User: What is the target, and where does the binder sit?

Reply: It is the UPF0248 protein Calag_0801 from Caldisphaera, or possibly one domain of it. The site is formed mostly by strands. All structures and binding changes here come from computation, not laboratory measurement.

User: The binder is a nanobody, and both chains are numbered sequentially, without antibody numbering.

Target: MAKKRSKIKDIISKAIYSDKKETYTITYIDRTNDYGIRLLQITTDEVFAVSNWAITLNDNETVIPIHRIVEIKDNDGKILWKKGVK

Starting binder: QVQLQESGGGLVQAGGSLKLSCTASGLTFDNYAMGWFRQIARKKREFVASILVKYDEANYLDSVKGRFIISRDDAKNTLYLQMNSLKPEDTAVYYCAAGDPYKIREYTENYAYWGQGTQVTVSS

The two are predicted to dock like this:
Amino acid sequence: MAKKRSKIKDIISKAIYSDKKETYTITYIDRTNDYGIRLLQITTDEVFAVSNWAITLNDNETVIPIHRIVEIKDNDGKILWKKGVK
Amino acid sequence: QVQLQESGGGLVQAGGSLKLSCTASGLTFDNYAMGWFRQIARKKREFVASILVKYDEANYLDSVKGRFIISRDDAKNTLYLQMNSLKPEDTAVYYCAAGDPYKIREYTENYAYWGQGTQVTVSS
Repeated sequence: MAKKRSKIKDIISKAIYSDKKETYTITYIDRTNDYGIRLLQITTDEVFAVSNWAITLNDNETVIPIHRIVEIKDNDGKILWKKGVK
Repeated sequence: QVQLQESGGGLVQAGGSLKLSCTASGLTFDNYAMGWFRQIARKKREFVASILVKYDEANYLDSVKGRFIISRDDAKNTLYLQMNSLKPEDTAVYYCAAGDPYKIREYTENYAYWGQGTQVTVSS
């Protein structure tokens, strides 16, 4: 679990903080208090900060827990990380 | 063309178990939210369980959580619902469905493809 969160953080950090900025697509589980569940997508261009626990979006209000992330793809559609690999 | 075919329903005593199967053709599970719904007489179809096969991510109706297990066999293109500790309240027609993972998976209107249903009857 901690190793998976560290890898997710490292991938997103590369997109946000490196000199060669790259845009990745992040797919995550959106679960509402009305007992609804769906997938949503954002890009790393929308991410303000990343930690081992969560990402914060540029609106300074939206926080997405790392454990909700199921997939990260680069701009060419290559999977950089995916949940469920065994 | 997409087809879903359920099997494995039947009569079972309370406390018993059944395993439902749903064989799919014309679709790849990875592209869909795969789900099980049930219909108790004269009521609307009720969400039971779903899986995003691509991510191995399952979700359950609270009243079946811990008793029912959704799974699949990708080689057979078959979805399963293992139903344990069955209660008379679980008596229903059970349906397999395929829908859009980017929409609320608990809502029947978000599922484009449905099987014909299989009857499960749990006796006292």

Each step is compared with the baseline, the best design so far. What would you expect from Y55L?

Reply: Expect much weaker binding, with no reliable pose predicted. The binder's Tyr55, in CDR2, rests against target Val70, Glu71 and Lys82 and hydrogen-bonds to Glu71. Leucine has neither ring nor hydroxyl, and either loss could matter.

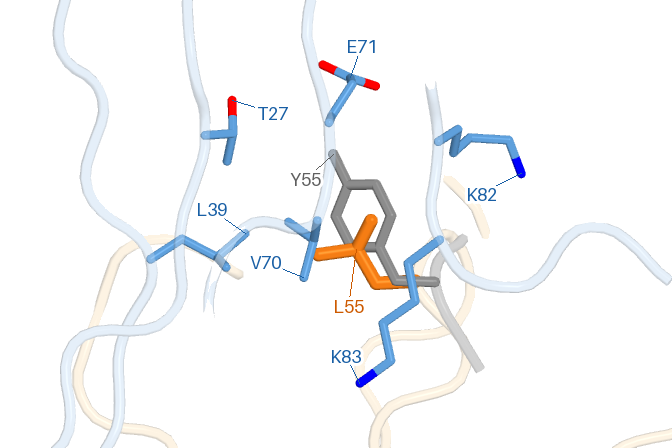
Y55L overlaid on the earlier pose near target Val70, Glu71 and Lys82, with the old side chain gray, the new one orange and target residues blue. The close-ups each come from a single predicted structure, whose polar contacts are dashed; the text goes by what most predictions agree on, which may be fewer bonds.

User: Assume Y102F is introduced. Is binding predicted to drop?

Reply: No, it's predicted to rise. In CDR3, Tyr102 lies against target Leu39 and Gln41, hydrogen-bonding to the latter. Phenylalanine gives up that bond but also reaches target Thr27 and Leu40, suggesting that nonpolar packing is worth more here. Y102F joins the baseline.

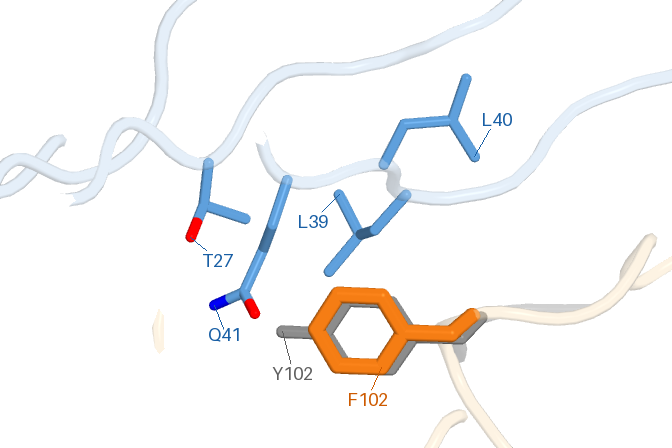
Y102F beside target Thr27, Leu39, Leu40 and Gln41.

User: Is binding lower or higher after K54E?

Reply: Lower, by prediction. Lys54 in CDR2 forms a salt bridge with target Glu71, though it sits near the like-charged Lys73. Glutamate bridges to target Lys82 instead but faces Glu71's negative charge, apparently a poor exchange. Lys54 stays.

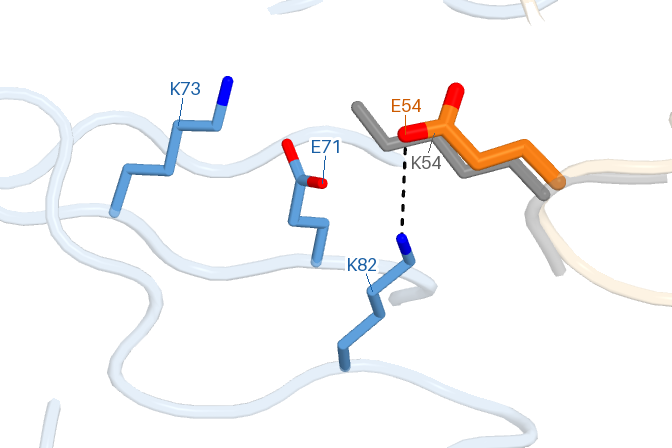
K54E among target Glu71, Lys73 and Lys82.

User: What would you expect from L52I?

Reply: Weaker binding is likely, so the baseline stands. Both leucine and isoleucine at this CDR2 position touch target Leu39. Isoleucine branches closer to the backbone, but the contacts don't explain the loss.

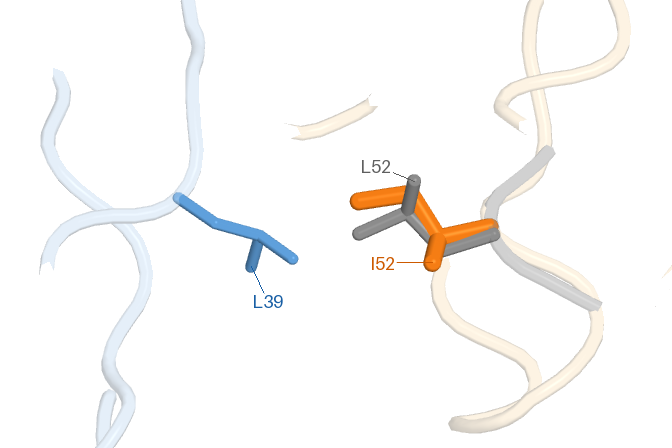
L52I next to target Leu39.

User: Suppose L52M+N59V goes in. Is binding predicted to drop?

Reply: Yes, a drop is predicted. Met52 still meets target Leu39, and Val59, also in CDR2, meets target Ile37 as asparagine does. Binder Lys54 even loses its close approach to target Lys73. None of this accounts for the decline, and neither substitution is kept.

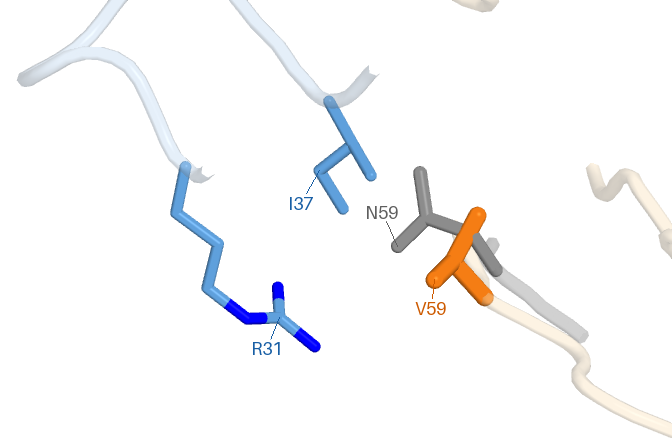
N59V near target Arg31 and Ile37.

User: Does F102M leave binding lower or higher?

Reply: Lower, as modelled. Methionine keeps target Leu39, Leu40 and Gln41 but misses Thr27. A flexible chain probably covers this patch less well than a flat ring, so Phe102 remains.

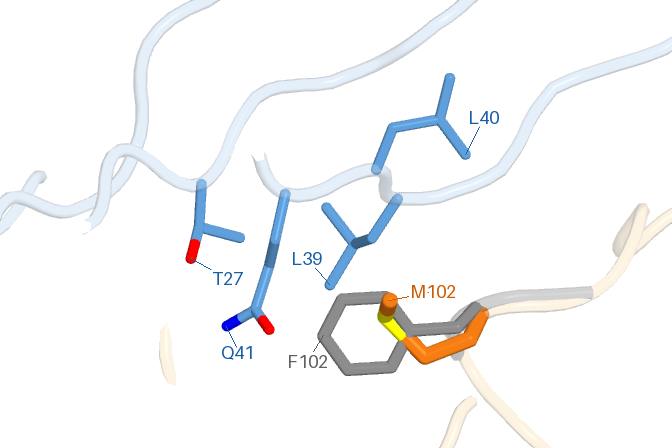
F102M against target Thr27, Leu39, Leu40 and Gln41.

User: What should I expect from K103Q+R105F?

Reply: Expect weaker binding. Binder residue 103 only grazes target Ile37 and Arg38 in either form. Phe105 preserves arginine's backbone hydrogen bond and packing with Ile37 and adds contact with Arg38. Two positive charges leave CDR3, but the contacts reveal no clear cause. The baseline holds.

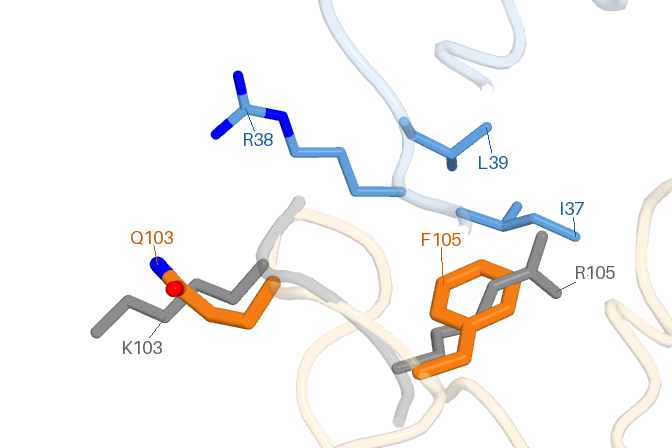
K103Q+R105F alongside target Ile37, Arg38 and Leu39.

User: With E57I+R105T, is binding predicted to drop?

Reply: No, it's predicted to stay about level. Ile57 in CDR2 retains glutamate's contact with target Ile29 and adds Lys83. Thr105 keeps the backbone bond to target Ile37 but not the packing. Binder Tyr107 settles against target Tyr35, while Ile104 leaves target Gly36. Gains and losses may cancel, and the baseline is unchanged.

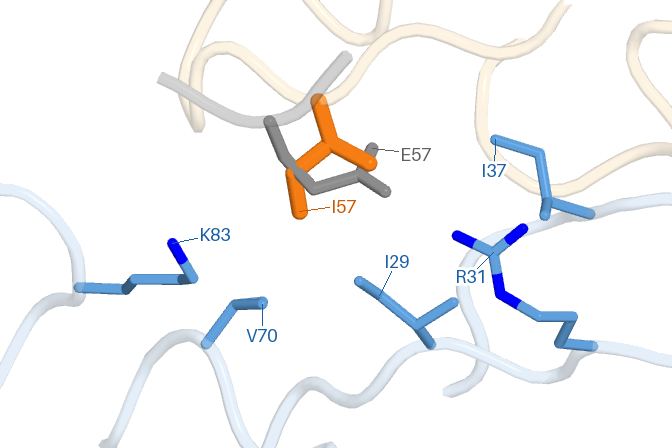
E57I near target Ile29, Arg31 and Lys83.

User: Is binding lower or higher after P101G+F102L?

Reply: Far lower in the prediction, which finds no dependable pose. The binder's Pro101 touches target Leu39 and shares a backbone hydrogen bond with it. Glycine may loosen the loop, while leucine removes the neighbouring ring that spans target Thr27 and Leu39 to Gln41. Their effects can't be separated, and both are discarded.

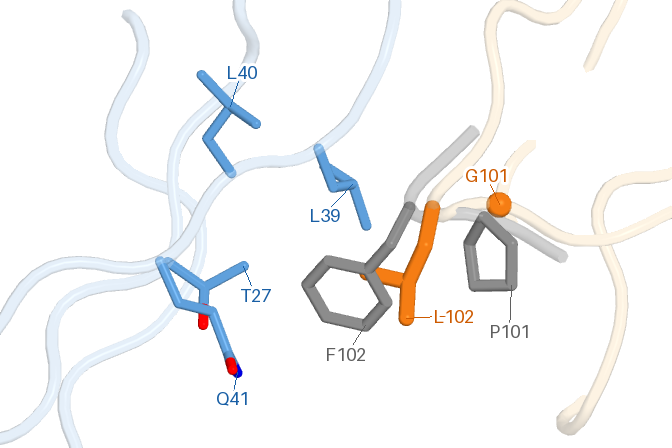
P101G+F102L by target Thr27, Leu39, Leu40 and Gln41.

User: What would you expect from F102Y+E106D?

Reply: Probably weaker binding, so Phe102 and Glu106 stay. Tyrosine regains its hydrogen bond to target Gln41 but loses Thr27 and Leu40. Glu106 in CDR3 lies on target Gly36 and hydrogen-bonds to the Ile37 backbone, whereas the shorter aspartate only brushes Tyr35 and Gly36. Reversing Y102F could explain the decline alone.

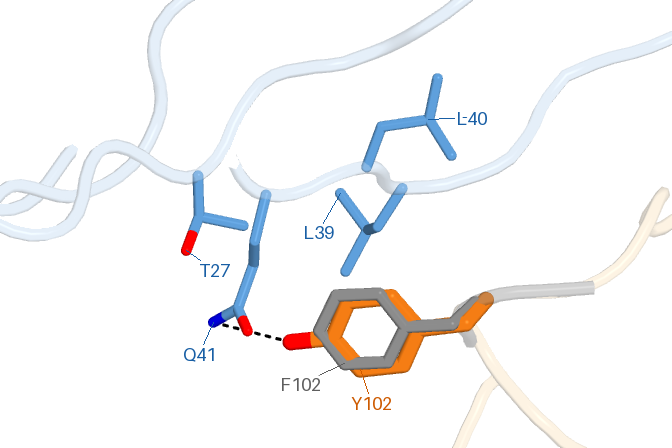
F102Y beside target Thr27, Leu39, Leu40 and Gln41.

User: Assume Y55G+F102K is introduced. Is a drop predicted?

Reply: Yes, a large one, with no trustworthy pose. Glycine removes the side chain that meets target Val70, Glu71 and Lys82, and lysine brings a charge to the patch around target Leu39. Either could be responsible, and neither is kept.

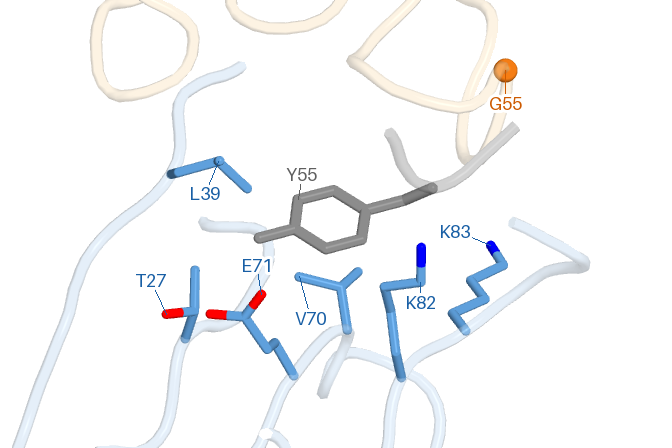
Y55G overlaid on the earlier pose near target Val70, Glu71 and Lys82.

User: Is binding lower or higher with D30E+Y107R?

Reply: Neither; it's predicted to be essentially the same. Binder residue 30, in CDR1, has no consistent target contact in either form, and residue 107, in CDR3, only skims target Tyr35. Both seem peripheral, and the baseline carries on.

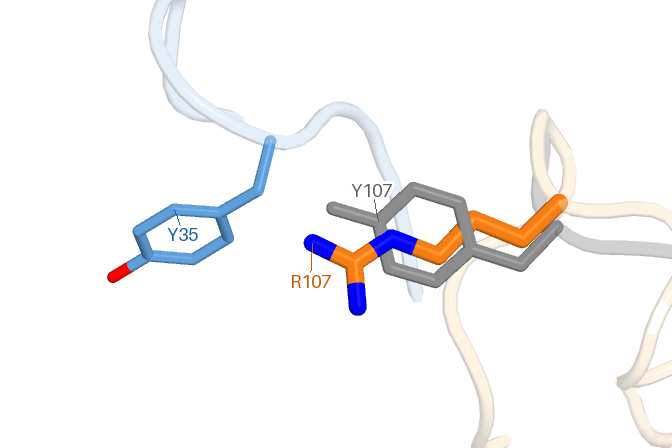
Y107R near target Tyr35.

User: What would you expect from I104T+E106D?

Reply: Expect much weaker binding. The binder's Ile104 nestles against target Tyr35, Gly36 and Arg38, while the smaller, polar threonine just grazes Ile37. This time Asp106 keeps glutamate's contacts, and binder Tyr107 gains packing on target Tyr35. That points toward the loss of isoleucine, though the substitution isn't tested alone. The pair is rejected.

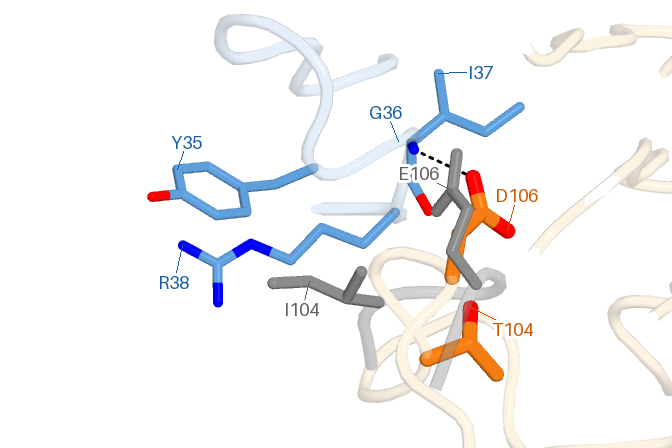
I104T+E106D along target Tyr35, Gly36, Ile37 and Arg38.

User: Suppose Y55V is made. Is binding predicted to drop?

Reply: Yes, it's predicted to fall sharply, leaving no reliable pose. Valine is short and cannot hydrogen-bond to target Glu71 through its side chain. As with leucine, nonpolar character alone seems insufficient, so Tyr55 stays.

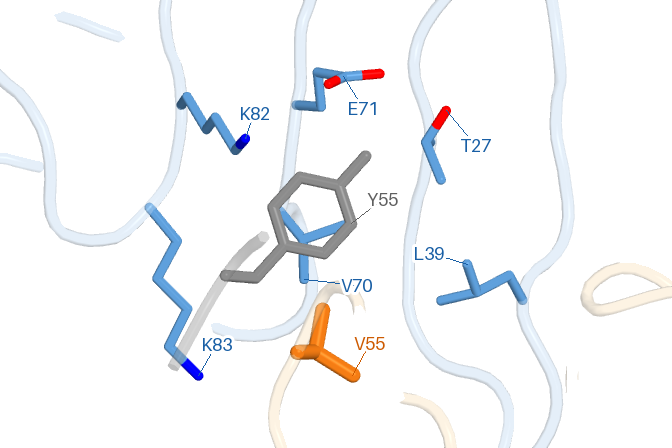
Y55V overlaid on the earlier pose near target Val70, Glu71 and Lys82.

User: Is binding lower or higher after N59D?

Reply: Lower, according to the prediction. Aspartate keeps asparagine's contact with target Ile37 and adds a salt bridge to Arg31. Stripping water from a charge beside Ile37 may cost more than the bridge repays, though the contacts don't establish that. Asn59 remains.

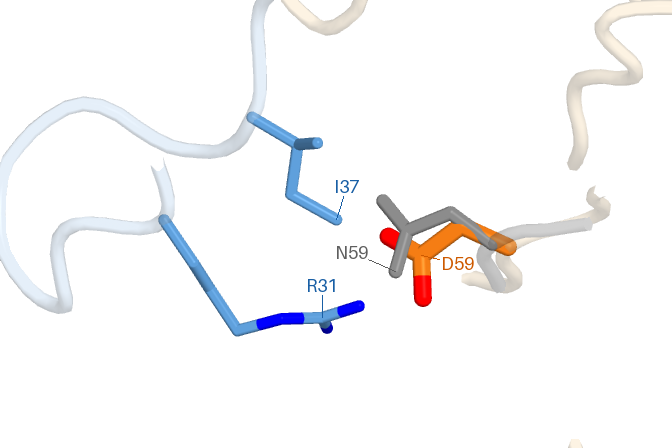
N59D with target Arg31 and Ile37.

User: What should I expect from E106W?

Reply: Expect far weaker binding. Tryptophan lies against target Asp34 and Tyr35, giving up glutamate's contact with Gly36 and its bond to the Ile37 backbone. Binder Phe102 also loses target Leu40, so the bulky ring may displace CDR3. Glu106 is retained.

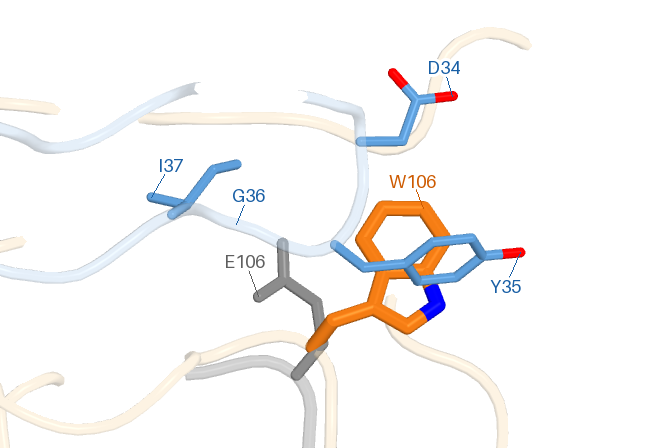
E106W near target Asp34, Tyr35, Gly36 and Ile37.

User: Assume L52I+R105T is introduced. Is binding predicted to drop?

Reply: No, it's predicted to rise, and the pair joins the baseline. Ile52 reaches target Ile37 and Arg38 as well as Leu39. Thr105 keeps arginine's backbone bond and packing with Ile37 and adds another hydrogen bond to that backbone. Binder Tyr55 gains a backbone hydrogen bond with target Lys83, while Ile104 loses target Gly36 and Arg38. Since L52I alone fares worse and R105T with E57I is level, the benefit seems to depend on the combination.

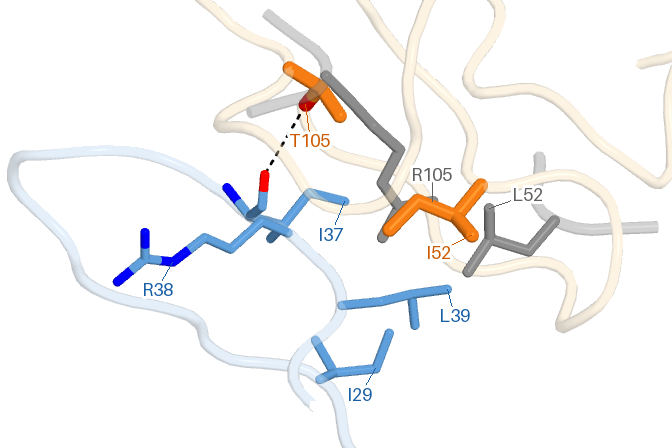
L52I+R105T beside target Ile29, Ile37, Arg38 and Leu39.

User: Which design is best overall?

Reply: The one carrying L52I+Y102F+R105T. It is predicted to bind better than the start, with moderate confidence in the modelled interface.

Final binder: QVQLQESGGGLVQAGGSLKLSCTASGLTFDNYAMGWFRQIARKKREFVASIIVKYDEANYLDSVKGRFIISRDDAKNTLYLQMNSLKPEDTAVYYCAAGDPFKITEYTENYAYWGQGTQVTVSS

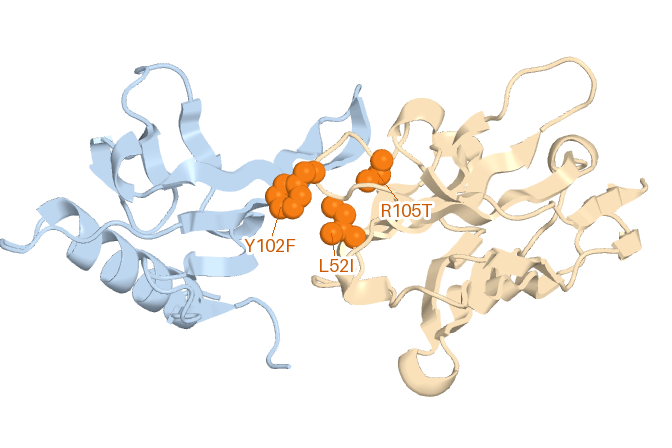
The final complex, with the target pale blue, the binder pale orange and side chains that differ from the start as orange spheres.

User: What does this target want from a binder?

Reply: The predictions favor a CDR3 that follows the target strand from Tyr35 to Gln41, with binder Pro101 and Thr105 making backbone hydrogen bonds to target Leu39 and Ile37. They prefer phenylalanine at binder position 102 over tyrosine or methionine, and support keeping nonpolar Ile104 and Glu106 beside target Tyr35 and Gly36.

In CDR2, they favor Tyr55 for its ring and hydroxyl, positive Lys54 opposite target Glu71, and neutral Asn59 against target Ile37. Ile52 is favored only in the company of Thr105.

They argue against aliphatic replacements for Tyr55, negative charge at 54 or 59, tryptophan at 106 and, less certainly, glycine at 101 or threonine at 104. An added salt bridge or contact does not by itself ensure better predicted binding.